# Side-chain substitutions in a minibinder against a hydrogenase expression/formation protein

The target was a bacterial hydrogenase expression/formation protein, and the binder was a 63-residue minibinder.

Target sequence: MRSLVLGIGNLLLCDEGVGVHVARLLQQEVLLEDVVILDVGTAFLDALPEIEKADRVIIVDAMQADHAPGSIYRVPFDECVKPECIASLHGFDLSRTLFLAGRDTLPDVVVIGVEPARIDWGVDLSPEVQKMVPSVLDAVKAEIAREQTGAAACSE

Starting binder sequence: LELTFRLADGTEVTAYEEDGLLHIPIGDSWFIMPEPDFDFEDPDRVDDDDVEDFFASFSRIVR

The predicted pose of the binder on its target:
């Protein structure tokens, strides 16, 4: 199973860069042949060749859903793009990218979202988000280790 | 520590604490919070409406 981790966000806007920070940390820790980790920032179209190859895509991004800063959300991508979803994330353009990349078979796409405390000019994560980074890393690693959709234990 | 709550649509949610973090599994999704927004220092003072509003807000994320 080929897994793709995409770190998305703007490093210049404090917590909006959390996906990129996490991806960079994962690149130092995760060295597996079937796992590709990209810090794509705001240029997620650069990931298209890897999206075309992936069986699973794990998006890491800031996600405003009006809970405590540093909260972590694991949400299927299809749920994040529904009109009734109040969460805000950069992944809305990703629907078209995924459509163009793999018309016959779409990858399994999940979002690991992190509630920001501060979106303002700055290159550092807020203390609230920074303290949760280890938990975000664990969540992404758990997704990488997770059996594909249709495994008996959790999907039913 | 474990808290079970039923959402307005009938979905039953069991939130639990692990490693000092609140875990909230809902269907195929889950949420992890660094601290709940209610006052754990006085558990007899937790307002049921506040708990319901808190958990209901997650259903808008996953549905």
């Amino acid at each position: 199973m080929r897994s793709l981790v995409l770190g998305i966000g703007n490093l210049l806007l404090c917590d909006e860069g959390v996906g990129v920070h996490v991806a960079r940390l994962l690149q130092q820790e995760v060295l597996l042949e079937d796992v590709v980790i990209l810090d794509v920032g705001t240029a997620f179209l650069d990931a298209l060749p890897e999206i075309e190859k992936a069986d699973r895509v794990i998006i890491v991004d800031a996600m405003q859903a009006d809970h405590a800063p540093g909260s972590i959300y694991r949400v299927p991508f299809d749920e994040c793009v529904k009109p009734e979803c109040i969460a805000s994330l950069h992944g809305f353009d990703l629907s078209r990218t995924l459509f163009l990349a793999g018309r016959d078979t779409l990858p399994d796409v999940v979002v690991i979202g992190v509630e920001p405390a501060r979106i303002d000019w700055g290159v550092d994560l807020s203390p609230e988000v920074q303290k949760m980074v280890p938990s975000v890393l664990d969540a992404v690693k758990a997704e990488i280790a997770r059996e594909q959709t249709g495994a008996a234990a959790c999907s039913e | 520590l474990e808290l079970t709550f039923r959402l307005a649509d009938g979905t039953e949610v069991t939130a639990y604490e692990e490693d000092g973090l609140l875990h909230i599994p809902i269907g195929d999704s889950w949420f992890i919070m660094p601290e709940p927004d209610f006052d754990f220092e006085d558990p007899d003072r937790v307002d049921d409406d506040d708990v319901e509003d808190f958990f209901a807000s997650f259903s808008r994320i996953v549905r």

The site comprised the target's strand from G70 to P76, the segments on either side of it, and a helical patch bearing K131, M132, S135 and A139. All structures and binding outcomes described here were computed, and none was measured. The starting design, which had no reliable predicted pose, served as the first lead, and each round applied script-chosen substitutions to the current lead.

1. Against the target, the R60→E variant was predicted to perform better than the starting design. Reversing this charge in the binder's helix gave a well-defined complex. The new glutamate lay near the like charge of target D66, however, so its contacts did not explain the gain. The variant became the current lead.

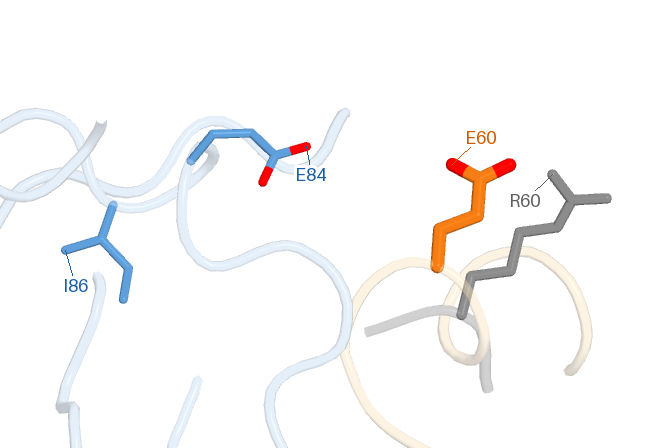
R60→E with target E84 and I86; in the close-ups, the old side chain is gray, the new one orange and target residues blue. Throughout, dashed lines are the polar contacts of just the one model drawn; the text goes by what most predictions agree on, which may be fewer bonds.

2. Per the model, W30→D/F31→L/P34→K probably impaired recognition of the target severely. In the current lead's fourth strand, W30 lay against target I72, R74 and A139 and paired its backbone with R74, while F31 rested on target Y73. In the following loop, P34 met target A68, G70, S71 and M132. The variant could not be placed reliably, perhaps because charges had entered a largely nonpolar surface, and it was discarded.

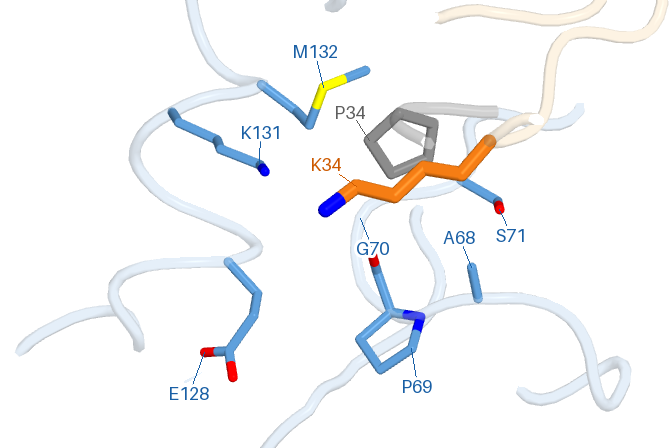
P34→K, overlaid on the earlier pose, with target A68, P69, G70, S71, E128, K131 and M132.

3. The binder with L21→R/M33→E/S57→M was expected to bind far less avidly than the current lead. Strand residues L21 and M33 had leaned on target M132 and H67, respectively, and helical S57 had grazed H67. No dependable pose remained. The cost of burying charges where nonpolar side chains had been was a plausible cause, though no substitution was isolated.

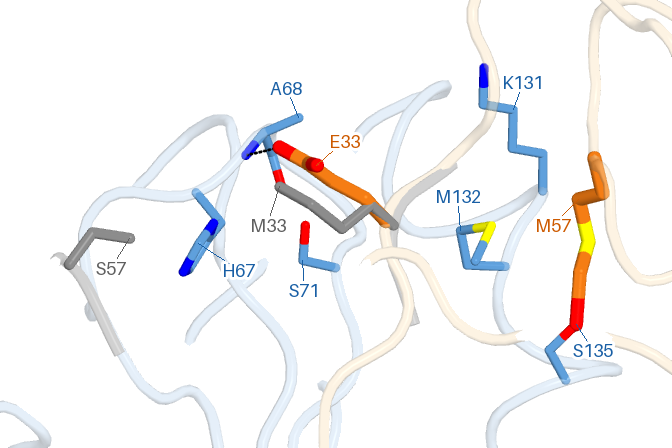
M33→E/S57→M with target H67, A68, S71, K131, M132 and S135.

4. Against the target, the S57→D/F58→P/E60→L variant performed far worse than the current lead in the prediction. All three positions lay in the binder's helix, where F58 pressed on target H67, S57 brushed it, and E60 sat near target D66. The pose became uncertain despite removal of that like-charge pairing. Proline, which lacks an amide hydrogen, may have disrupted the helix as well as removing an aromatic contact.

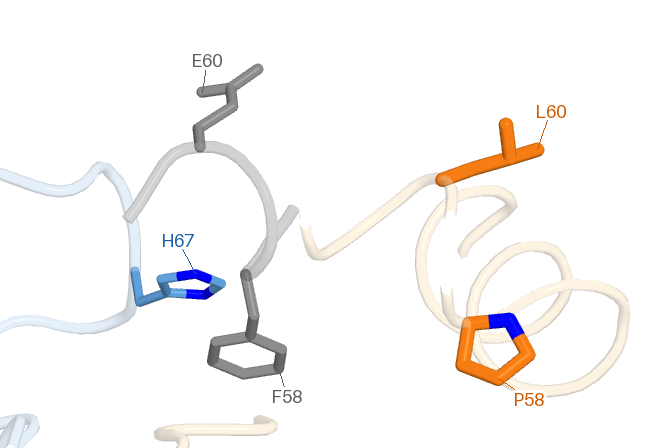
F58→P/E60→L, overlaid on the earlier pose, with target H67.

5. Per the model, F54→L probably impaired recognition relative to the current lead. F54, in the binder's helix, had made no persistent contact with the target, yet the leucine variant had no trustworthy placement. Interface contacts did not account for this, and phenylalanine was retained.

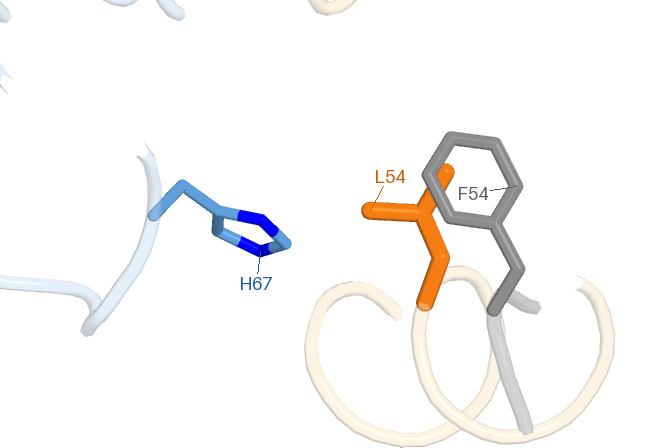
F54→L with target H67.

6. The binder with W30→E/P34→I/I61→F was predicted to bind much less avidly than the current lead. Besides altering the strand and loop contacts of W30 and P34, it enlarged helical I61, which had fitted against target A65 and Y73 and formed a backbone hydrogen bond with target V81. With several parts of the interface changed together, the loss of a defined pose could not be assigned to any one.

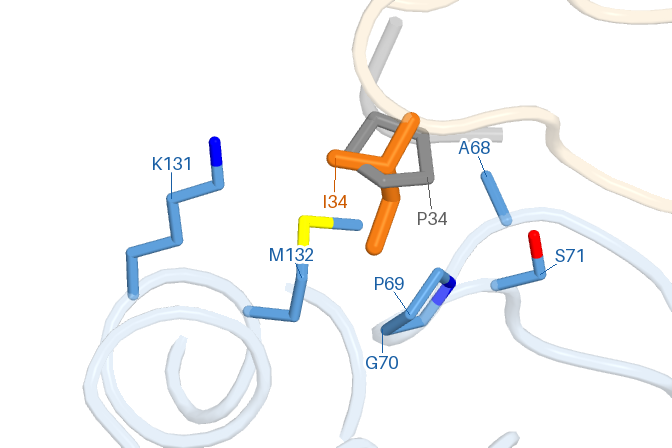
P34→I, overlaid on the earlier pose, with target A68, P69, G70, S71, K131 and M132.

7. Against the target, the P34→V variant was computed to perform far worse than the current lead. This substitution alone left the binder without a reliable pose. Valine is also small and nonpolar, so hydrophobicity seemed insufficient. The proline ring probably held the loop in a shape that fitted target G70, S71 and M132, a role that the earlier lysine and isoleucine could not have filled either.

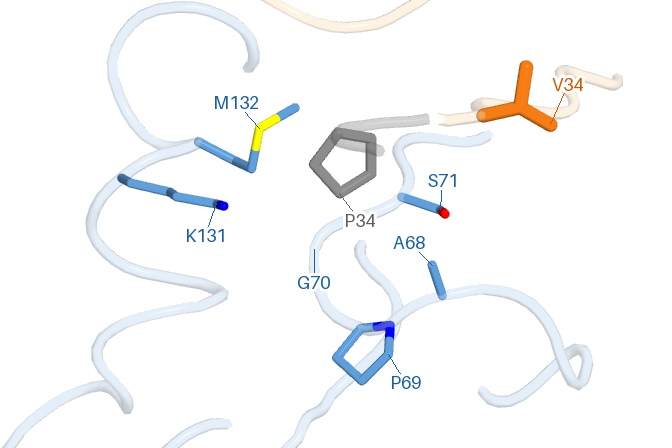
P34→V, overlaid on the earlier pose, with target A68, P69, G70, S71, K131 and M132.

8. Per the model, L21→H/W30→Y/M33→L probably enhanced recognition of the target. H21 preserved the contact with target M132. Y30 kept the packing and backbone bond with target R74 but no longer reached I72 or A139, and binder I32 now settled against target I72. L33 only skimmed target S71, whereas methionine had lain on H67, and binder P34 lost touch with target A68. The smaller ring may have let the strands fit together differently, but no single substitution could be credited. All three were carried forward.

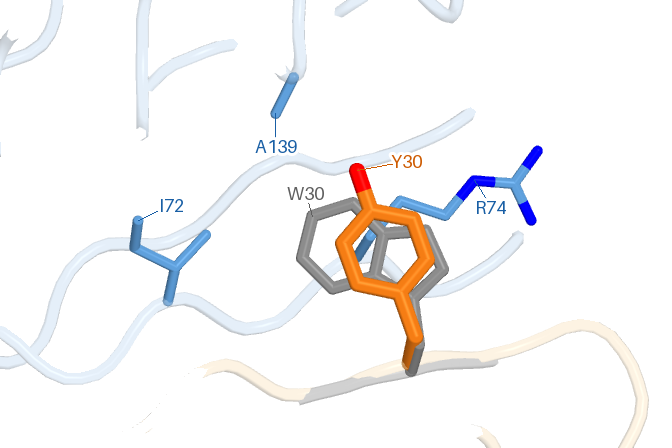
W30→Y with target I72, R74 and A139.

9. The binder with H21→V/D28→Q/I61→N was expected to bind far less avidly than the current lead. H21 had covered target M132, and loop residue D28 had made a backbone hydrogen bond to target R74 while lying near E79. The variant had no clear binding mode. Placing polar asparagine where I61 had met target A65 and Y73 was one likely contributor.

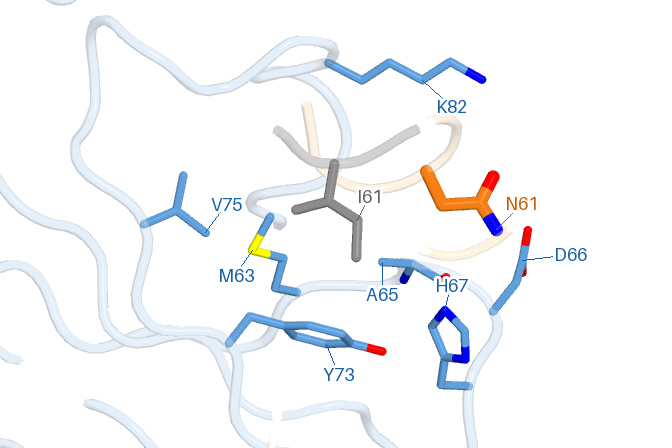
I61→N, overlaid on the earlier pose, with target M63, A65, D66, H67, Y73, V75 and K82.

10. Against the target, the D37→P/V46→I/D53→R variant was predicted to outperform the current lead, and replaced it. Neither loop positions 37 and 46 nor helical position 53 touched the target consistently, before or after. Proline may have stiffened a loop, or a lower negative charge may have suited the acidic target, but the contacts offered no explanation.

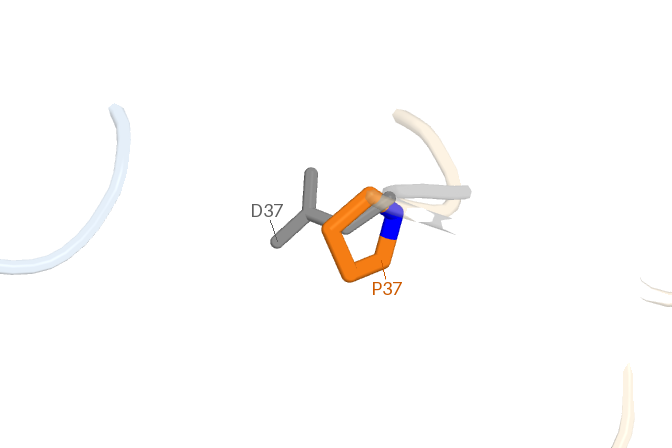
D37→P, with no target residue near enough to be drawn.

11. Per the model, Y30→S/F58→R/V62→I probably weakened recognition greatly. In the current lead, Y30 lay along target R74, F58 on H67, and loop residue V62 against V75 and E79. The variant lacked a credible pose. Aromatic rings offer broad faces to arginine and histidine, so their removal seemed a likelier cause than the conservative change at position 62.

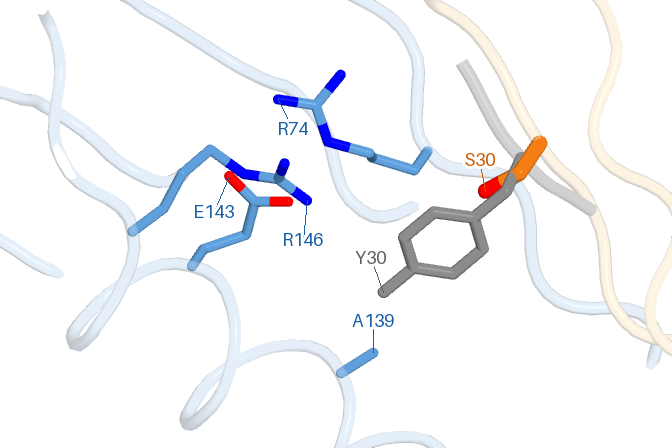
Y30→S with target R74, A139, E143 and R146.

12. The binder with R63→L was predicted to bind less avidly than the current lead. This terminal residue kept its backbone hydrogen bond with target E79 and gained packing against V81. Binder E60 also formed a salt bridge with target K82, while V62 lost contact with target E79. Arginine's positive charge may have suited this acidic region better, and the added contacts evidently did not compensate. R63 was retained.

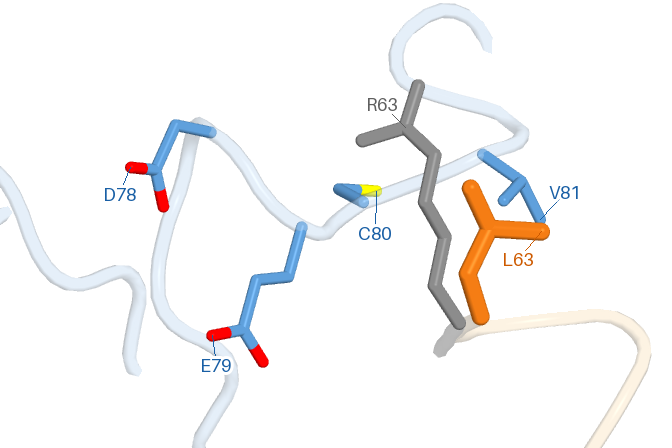
R63→L with target D78, E79, C80 and V81.

13. Against the target, the S29→Q/F31→Y/I32→E variant performed far worse than the current lead in the model. Along the binder's fourth strand, S29 had lightly touched target R74, V75, P76 and E79, F31 had rested on Y73, and I32 had both packed and paired its backbone with I72. The pose was no longer well defined. Glutamate, a poor strand former and an unsuitable partner for isoleucine, may have been responsible, but it was not tested alone.

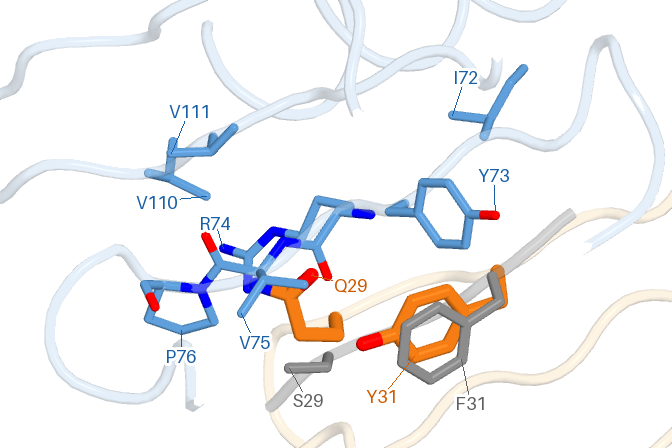
S29→Q/F31→Y, overlaid on the earlier pose, with target I72, Y73, R74, V75, P76, V110 and V111.

14. Per the model, E18→R/F54→L/I61→L probably improved recognition, and the variant became the current lead. L61 preserved isoleucine's contacts with target A65, Y73 and V81. Strand position 18 made no lasting target contact, and position 54 grazed target H67 before and after. Elsewhere, binder F31 reached target V75, F58 reached Y73, and E35 formed a salt bridge with K131, although V62 parted from E79. These shifts suggested a reseating of the interface. F54→L, unfavorable alone in round 5, was thus tolerated in a different sequence context.

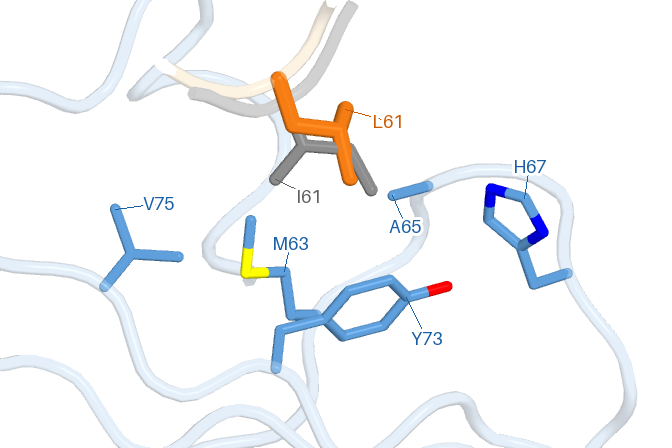
I61→L with target M63, A65, H67, Y73 and V75.

15. The binder with D28→N/F31→Y/I32→E was expected to bind much less avidly than the current lead. D28 had bonded to target R74 near the like charge of E79, while F31 and I32 had covered target Y73, V75 and I72. As in round 13, no reliable pose emerged. The repetition implicated the shared F31→Y/I32→E pair, presumably through added polarity, without separating the hydroxyl's effect from the carboxylate's.

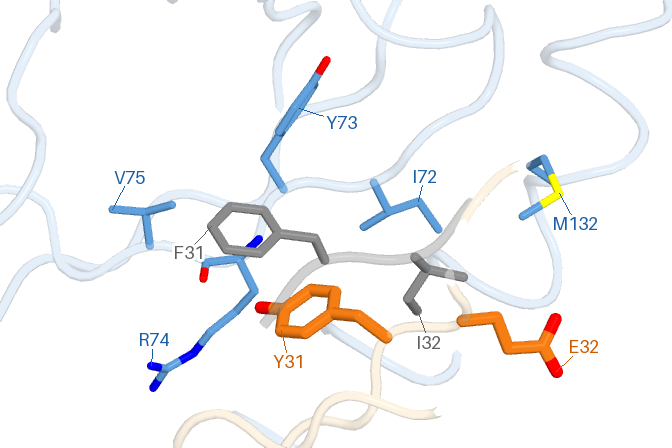
F31→Y/I32→E, overlaid on the earlier pose, with target I72, Y73, R74, V75 and M132.

16. Against the target, the D28→S/F31→A/F58→L variant was computed to perform far worse than the current lead. It kept a defined pose, in which S28 retained the bond to target R74 and replaced the repulsion from E79 with a hydrogen bond. Binder S29 gained a hydrogen bond to the backbone of target R74, and L58 still met H67 and Y73. A31 still touched target Y73, but both it and S29 lost V75. The new polar bonds apparently could not offset the smaller nonpolar surface, and the variant was dropped.

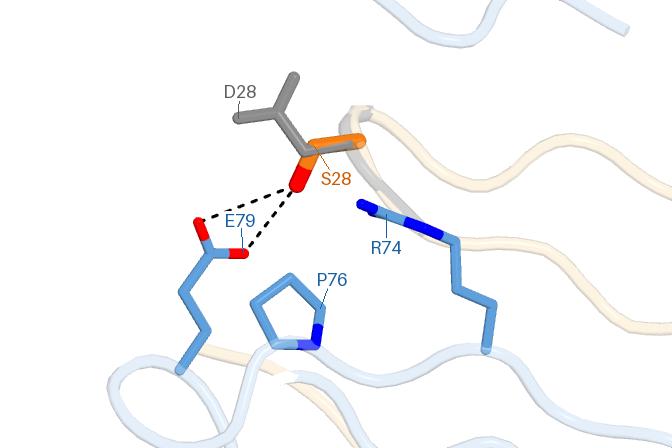
D28→S with target R74, P76 and E79.

17. Per the model, H23→Y/G27→R/E41→N probably enhanced recognition over the current lead. Y23, in the binder's third strand, just reached target S135, whereas histidine had made no steady contact. Loop positions 27 and 41 remained without stable partners on the target, and binder R63 gained packing against target E79. These small changes explained the result only in part. All three substitutions were kept.

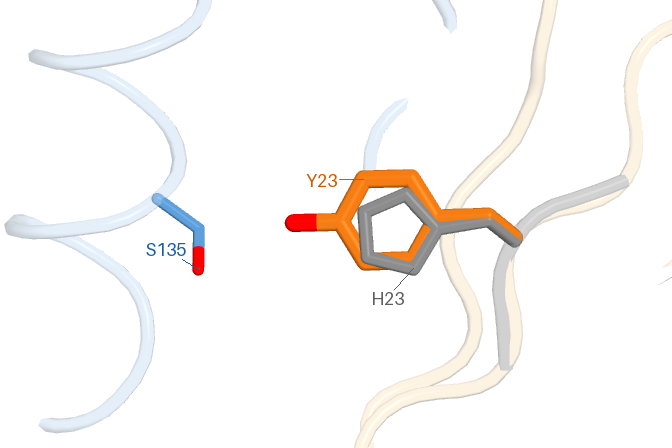
H23→Y with target S135.

The round 17 variant was the best design overall, with a confidently modelled interface and far better predicted binding than the starting design.

Final binder sequence: LELTFRLADGTEVTAYERDGHLYIPIRDSYFILPEPPFDFNDPDRIDDDDVERLFASFSELVR

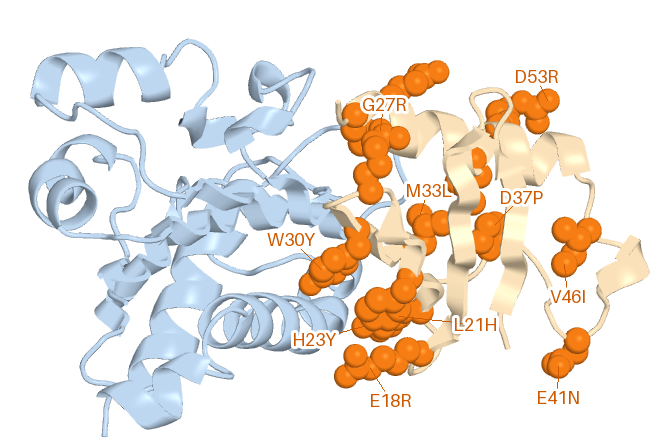
The final complex, with the target pale blue, the binder pale orange and side chains that differ from the start as orange spheres.

For this target, the predictions favored a binder strand paired with the target's strand, through backbone hydrogen bonds from binder positions 30 and 32 to target R74 and I72. The preferred side chains were an aromatic ring at 30 against target R74, phenylalanine at 31 over Y73 and V75, and isoleucine at 32 against I72. Proline at 34, beside target G70, S71 and M132, had the clearest support from a single substitution.

The binder's helix and tail completed the interface, with phenylalanine at 58 against target H67 and Y73, leucine or isoleucine at 61 against A65 and Y73, valine at 62 on V75, and arginine in preference to leucine at 63 beside E79. At the margins, histidine or leucine at 21 covered target M132, glutamate at 35 paired with target K131, and glutamate was preferred to arginine at 60.

The predictions argued against replacing P34 and, on the weaker evidence of combined substitutions, against shrinking the interface aromatics to small or aliphatic residues, putting charges on nonpolar contacts, or introducing proline into the helix. Extra hydrogen bonds or salt bridges did not by themselves signal better predicted binding, whereas positions outside the interface could improve it.